# Minibinder variants against Hydroidolina LAMTOR5

The binder covers a surface where a helix lies beside the edge of a β-sheet, with hydrophobic side chains between them and charged ones around the rim. This surface belongs to late endosomal/lysosomal adaptor and MAPK and MTOR activator 5 (LAMTOR5) from Hydroidolina.

Target sequence: MESKFQAQLEKLMKQDSVTGVVCGDSSGLPLAACGIATHRHAGLVSAIANQASKIFPSLNEVPIICIEGEKTNLLIRSEDKMVLGIFKTKV

Starting 64-residue minibinder: MVAVKFTKKSGYELEINFSGNKDPTIEDLEKILEKLEKPIKEFVEKYAPNLEEHPRVVMDVVLN

Predicted complex (target, then binder):
Amino acid sequence: MESKFQAQLEKLMKQDSVTGVVCGDSSGLPLAACGIATHRHAGLVSAIANQASKIFPSLNEVPIICIEGEKTNLLIRSEDKMVLGIFKTKV
Amino acid sequence: MVAVKFTKKSGYELEINFSGNKDPTIEDLEKILEKLEKPIKEFVEKYAPNLEEHPRVVMDVVLN
Repeated sequence: MESKFQAQLEKLMKQDSVTGVVCGDSSGLPLAACGIATHRHAGLVSAIANQASKIFPSLNEVPIICIEGEKTNLLIRSEDKMVLGIFKTKV
Repeated sequence: MVAVKFTKKSGYELEINFSGNKDPTIEDLEKILEKLEKPIKEFVEKYAPNLEEHPRVVMDVVLN
């Protein structure tokens, strides 16, 4: 049961400009998705985060990832063996 | 254009710009994932040995 994750994602959805939020584990298993985000996004954000872990190998940490589009940014970050994707409208 | 930015709290950044004026849809994310391996490998080979000399690196990937 992922009700704890769902409540946290719903809180994030209340922030200004946030249009979608997705959470998955490190293997890409979807844990929760809200707004424009779907379970398919969980696998993709997890895979992108795994690739990003290779960028700074001496630090052994996943960097914060911002995928900046024309109207929408996707922020990806890892926490406690989970990945979080946040979709935000730029304007 | 879709820009992918990787930021560490230590201040080091890598920015990879993909051509195309699109938002991060499923299809765009799939393309980004497929095309990330090469720029990341290039960054690690060229800049990671002297990372302190390259606090911010910008790379462009031509998709079209």

The binder's first strand pairs with the target strand from Ile64 to Glu68, and its helix lies along the target helix from Arg40 to Ile55. All structures and outcomes here are computed, and none has been confirmed by experiment.

## 1. Val2Asn and Ile26Glu

Together, Val2Asn and Ile26Glu are predicted to diminish binding sharply. Binder Val2 only grazes target Ile67 and Glu68, while Ile26 rests against target Arg40, His41 and Leu44. The variant cannot be placed reliably, so a penalty for putting charge beside that leucine is only a guess.

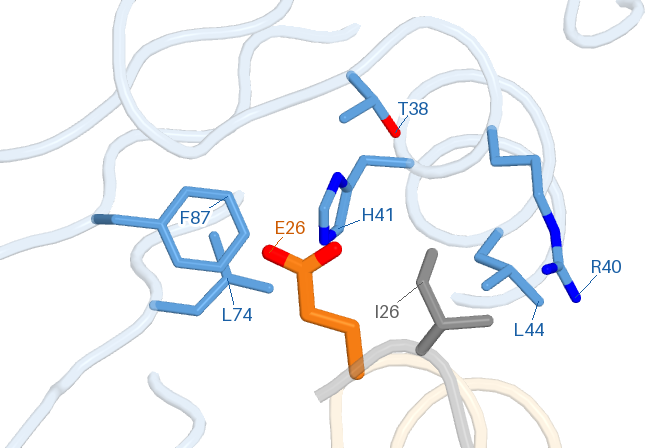
Ile26Glu overlaid on the earlier pose, with the old side chain gray, the new one orange, and target residues including Arg40, His41 and Leu44 blue. The close-ups each come from a single predicted structure, whose polar contacts are dashed; the text goes by what most predictions agree on, which may be fewer bonds.

## 2. Ser10Leu and Pro24Met

A large loss of binding is predicted for Ser10Leu with Pro24Met. Binder Ser10 brushes target Leu59, and Pro24 sits against target Thr72 and Leu74. Losing proline may loosen its loop, but there is no dependable pose to check.

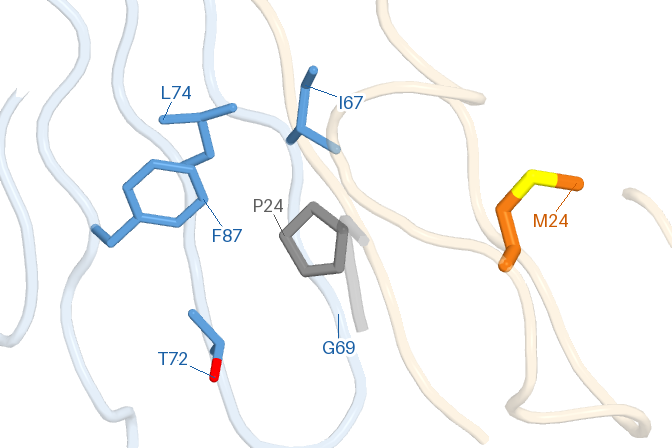
Pro24Met overlaid on the earlier pose near target Thr72, Leu74 and Phe87.

## 3. Ala3Arg

Ala3Arg alone is predicted to diminish binding greatly. Binder Ala3 pairs with target Glu68 through the backbone, which arginine could also do. The variant's placement is uncertain, and the contacts leave the loss unexplained.

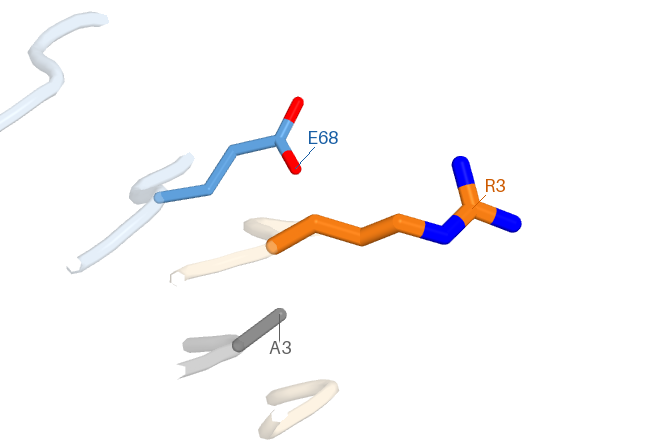
Ala3Arg overlaid on the earlier pose beside target Glu68.

## 4. Lys5Ile

Lys5Ile is predicted to boost binding, giving the best design so far. Binder Lys5 has a backbone bond to target Cys66 and a salt bridge to target Glu68, whereas isoleucine meets target Ile55, Pro63 and Ile65. The strand pairing shifts, with binder Val2, Val4 and Phe6 now bonding to target Glu68, Cys66 and Ile64. Hydrophobic burial plausibly outweighs the lost charge pair.

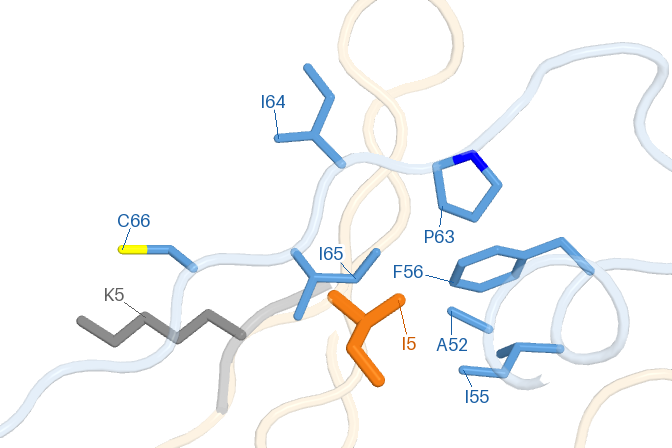
Lys5Ile among target Ile55, Pro63, Ile65 and Cys66.

## 5. Lys8Ser and Leu63Val

Adding Lys8Ser and Leu63Val is predicted to boost binding, and both carry forward. Binder position 8 trades a backbone hydrogen bond to target Glu61 for contact with target Phe56, while binder position 63 has no lasting contact either way. The original strand pairing returns, with binder Ala3 opposite target Glu68 and binder Ile5 opposite target Cys66, away from target Ile55. Neither swap can be credited separately.

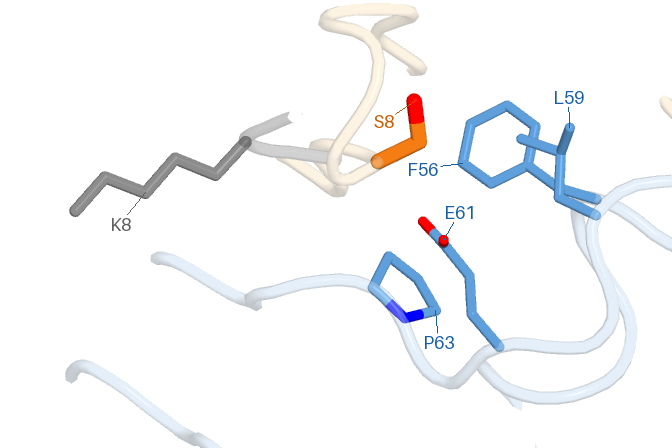
Lys8Ser near target Phe56 and Glu61, with the old binder overlaid on the new pose.

## 6. Tyr12Met and Ile26Tyr

Predicted binding falls steeply with Tyr12Met and Ile26Tyr. Methionine keeps the contact with target Phe56, but the new tyrosine leaves target Arg40, His41 and Leu44 for Ile67, Leu74 and Phe87. Binder Leu29 also loses target Leu44, suggesting a poorer hold on the target helix.

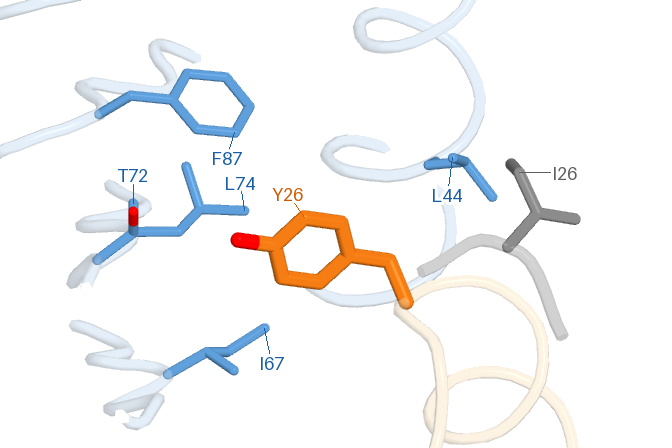
Ile26Tyr near target Leu44, Ile67, Leu74 and Phe87, with the old binder overlaid on the new pose.

## 7. Phe6Tyr and Leu29Tyr

Phe6Tyr with Leu29Tyr is predicted to diminish binding severely. Binder Phe6 nestles among target Ala52, Ile55, Pro63 and Ile65, and binder Leu29 meets target Leu44 and Leu74. No trustworthy pose emerges, but both swaps may force hydroxyl groups into nonpolar surroundings.

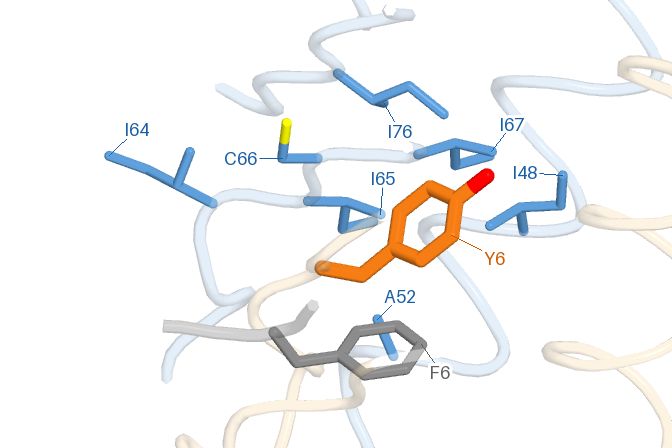
Phe6Tyr overlaid on the earlier pose near target Ile48, Ala52 and Ile65.

## 8. Ala3Arg and Pro24Val

Combined, Ala3Arg and Pro24Val are predicted to boost binding, and this becomes the best design so far. Arginine keeps the backbone bond to target Glu68 and adds a salt bridge to it. Valine retains proline's contact with target Thr72 and exchanges target Leu74 for Ile67 and Phe87. Since Ala3Arg fares badly in variant 3, its effect seems to depend on valine, the intervening swaps, or both.

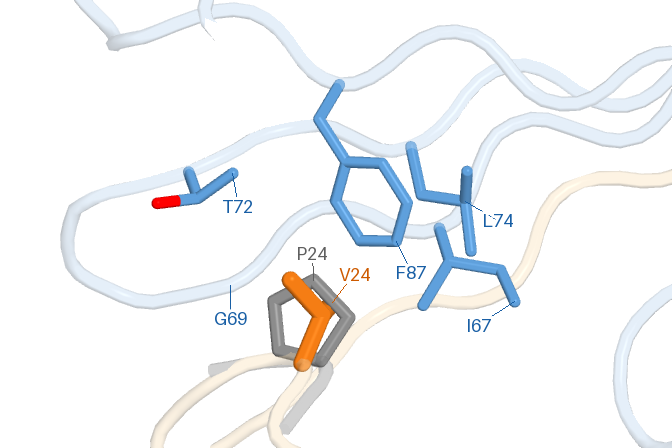
Pro24Val among target Ile67, Thr72, Leu74 and Phe87.

## 9. Val4Ala and Phe6His

Val4Ala and Phe6His greatly diminish predicted binding. Binder Val4 covers target Ile67, and binder Phe6 fills the patch around target Ile65. The variant has no reliable placement, though a smaller side chain and a more polar ring probably both suit this greasy surface poorly.

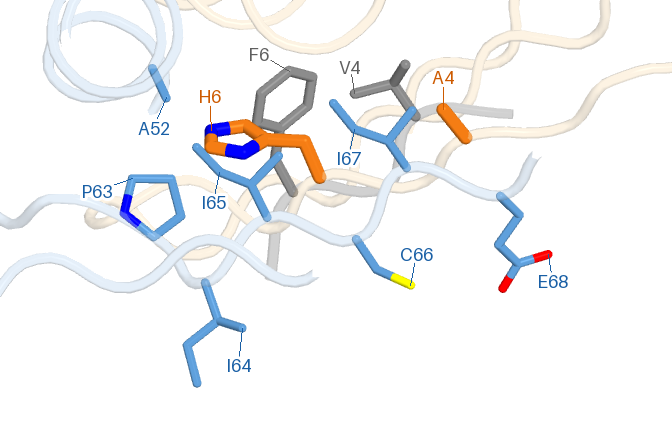
Val4Ala and Phe6His overlaid on the earlier pose near target Ala52, Ile65 and Ile67.

## 10. Ser8Thr and Phe43Tyr

Ser8Thr with Phe43Tyr leaves predicted binding about level, so neither is kept. Threonine adds target Leu59 and Glu61 to serine's contact with Phe56, while binder Lys9 loses its packing against that glutamate. Tyrosine preserves the ring contacts with target Ile55 and Phe56, which may explain the tolerance.

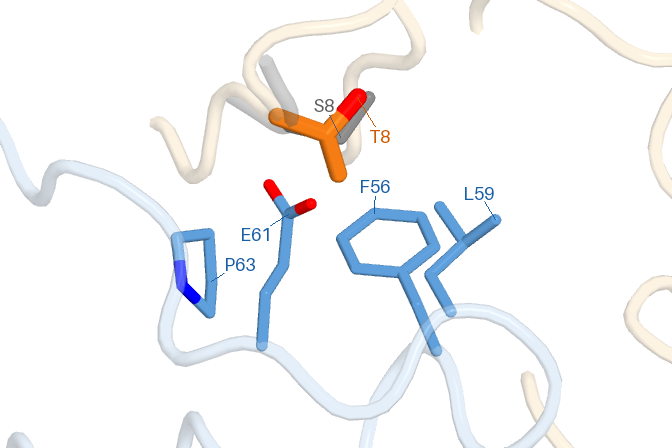
Ser8Thr beside target Phe56, Leu59 and Glu61.

## 11. Tyr12Phe and Leu36Ile

Little change in binding is expected from Tyr12Phe and Leu36Ile, and they are set aside. The ring still meets target Phe56 without its hydroxyl. Binder position 36 moves from target Ile48 to Gln51 with no evident net cost.

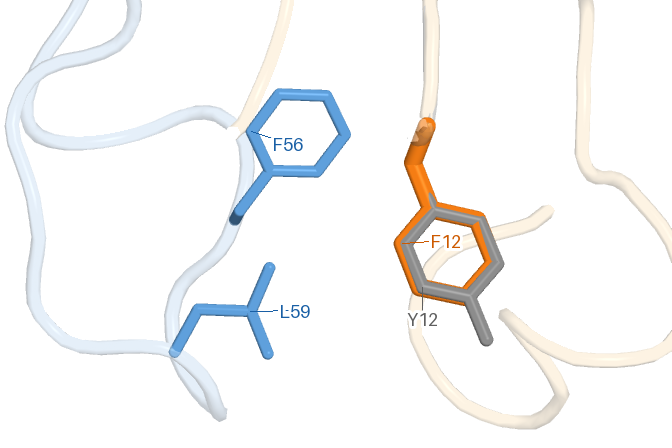
Tyr12Phe beside target Phe56 and Leu59.

## 12. Glu37Asp

Glu37Asp is predicted to be roughly neutral and is not retained. Glutamate skims target Gln51, and aspartate skims both Gln51 and Lys54. A salt bridge appears between binder Glu30 and target Arg40, as in variants 10 and 11, again without net benefit.

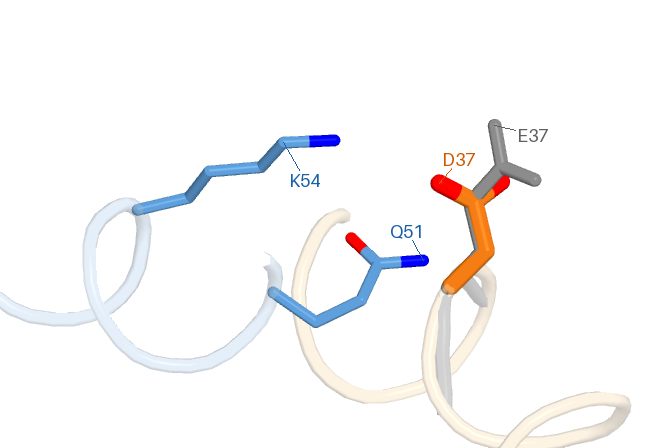
Glu37Asp near target Gln51 and Lys54.

## 13. Pro39Ala and Ala48Ile

With Pro39Ala and Ala48Ile, modelled binding holds steady and the best design so far stands. Binder position 39 makes no persistent contact either way. Isoleucine extends alanine's contact with target Pro57 to Phe56, perhaps offset by binder Val44 and Leu51 losing target Pro57 and Leu59, respectively.

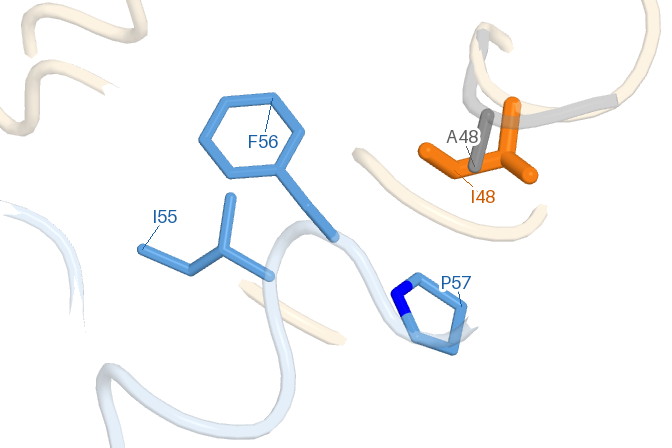
Ala48Ile beside target Ile55, Phe56 and Pro57.

## 14. Asp23Glu and Ala48Gly

Asp23Glu and Ala48Gly make little predicted difference and are left behind. Both acids hydrogen-bond to the backbone of target Glu70, Lys71 and Thr72, and glutamate adds a further bond to that threonine. Glycine gives up target Pro57. These effects may be small or may cancel.

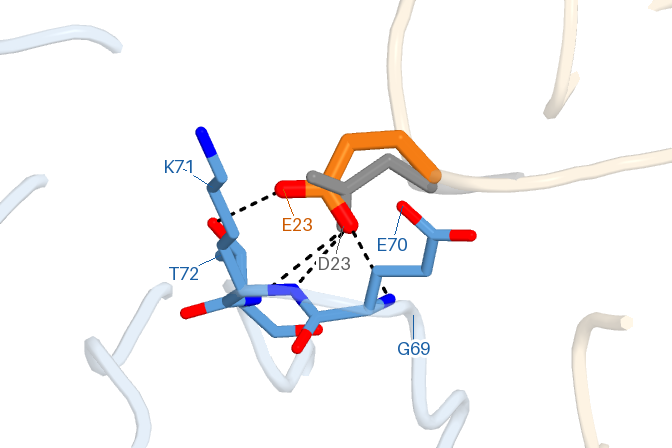
Asp23Glu beside target Gly69, Glu70, Lys71 and Thr72.

## 15. Val4Phe and Thr7Leu

Val4Phe plus Thr7Leu is predicted to diminish binding. Phenylalanine keeps target Ile67 and reaches target Ile48, while leucine preserves the backbone bond to target Ile64. These contacts do not explain the decline, although both swaps remove β-branched residues, which generally favor strands.

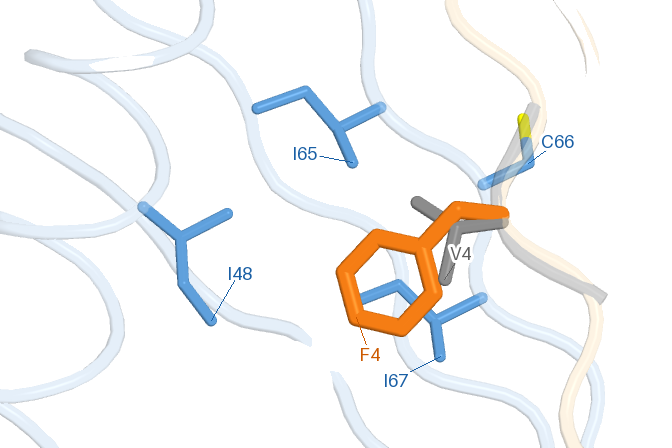
Val4Phe near target Ile48, Ile65 and Ile67.

## 16. Val44Trp and Leu51Lys

Binding is predicted to diminish drastically with Val44Trp and Leu51Lys. Tryptophan meets target Phe56 in place of Ile55 and Pro57, and lysine loses leucine's contacts with target Phe56 and Leu59. The binder shifts, drawing its Phe6 and Leu14 off target Ile55. Added bulk, added charge or both could be responsible.

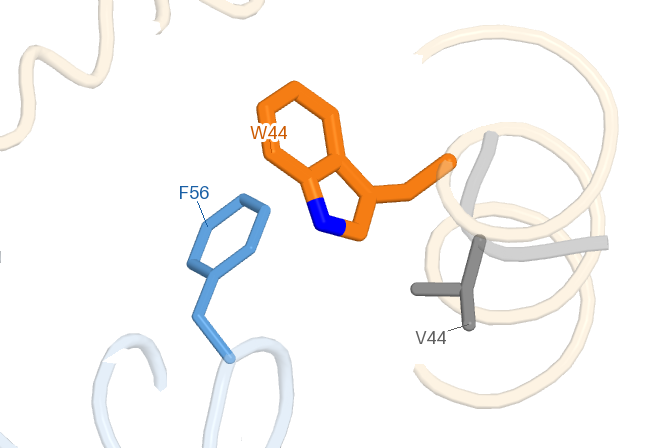
Val44Trp beside target Phe56, with the old binder overlaid on the new pose.

## 17. Leu29Phe and Phe43Pro

Leu29Phe with Phe43Pro brings a large predicted drop in binding. The new phenylalanine keeps target Leu44 and Leu74 and adds His41, Val45, Ile48 and Ile67. Proline, however, loses target Ile55 and Phe56 and may distort the binder helix, whose Val44 and Ala48 both leave target Pro57. Crowding by the new ring cannot be excluded.

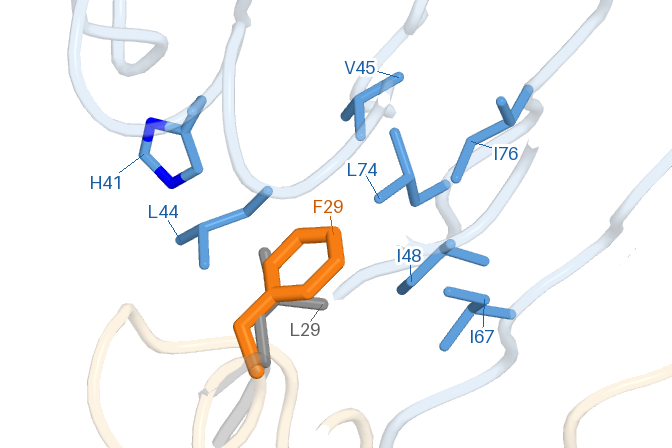
Leu29Phe among target Leu44, Ile48, Ile67 and Leu74.

## 18. Lys41Glu

Lys41Glu leaves computed binding essentially unchanged and is not adopted. Neither side chain stays in contact with the target, which probably explains why reversing the charge matters so little.

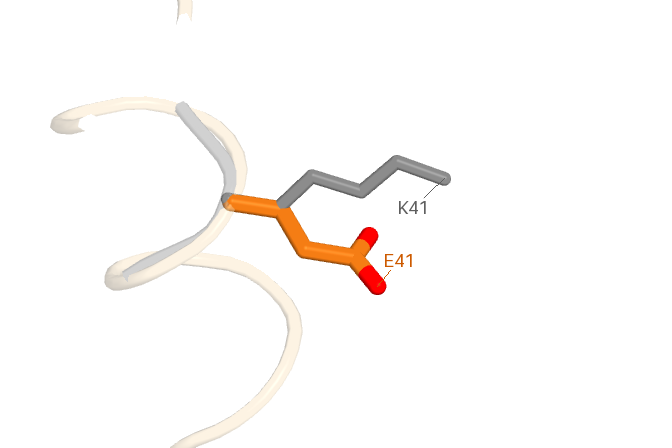
Lys41Glu, with no target residue close enough to draw.

## The best design and what the target favors

Variant 8 is the best overall, carrying Ala3Arg, Lys5Ile, Lys8Ser, Pro24Val and Leu63Val. It is predicted to bind far better than the start, with a confidently modelled interface.

Final sequence: MVRVIFTSKSGYELEINFSGNKDVTIEDLEKILEKLEKPIKEFVEKYAPNLEEHPRVVMDVVVN

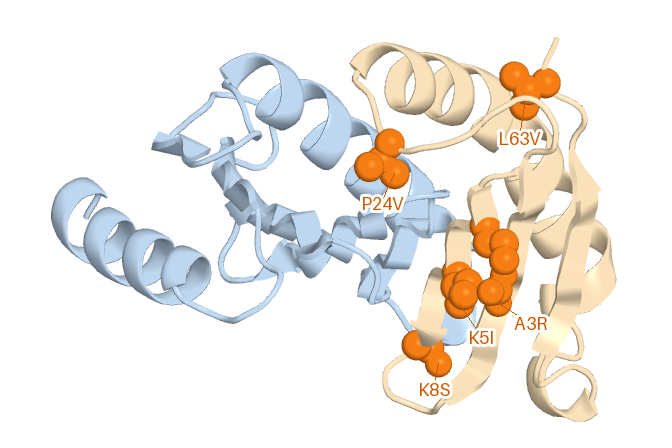
The final complex, with the target pale blue, the binder pale orange, and side chains that differ from the start as orange spheres.

The predictions favor a binder strand paired with target Ile64, Cys66 and Glu68, carrying valine at position 4, isoleucine at 5, phenylalanine at 6 and a small polar residue at 8. Binder Arg3 can pair with target Glu68, though it is favored here only alongside the other retained swaps. In the binder loop, an acid at 23 suits the target backbone from Glu70 to Thr72, and valine at 24 fits against target Ile67 and Phe87.

Along the binder helix, the favored designs keep aliphatic Ile26 and Leu29 against target Leu44. They cover the target patch from Ile55 to Leu59 with aromatic rings at binder positions 12 and 43, supported by binder Val44 and Leu51. Binder positions 37, 39, 41 and 48 appear more forgiving.

Mostly on the evidence of paired swaps, the predictions argue against polar rings at binder position 6, a size change at 4, charge at 26 or 51, bulky rings at 26, 29 or 44, and proline at 43. Extra contacts alone do not ensure stronger predicted binding.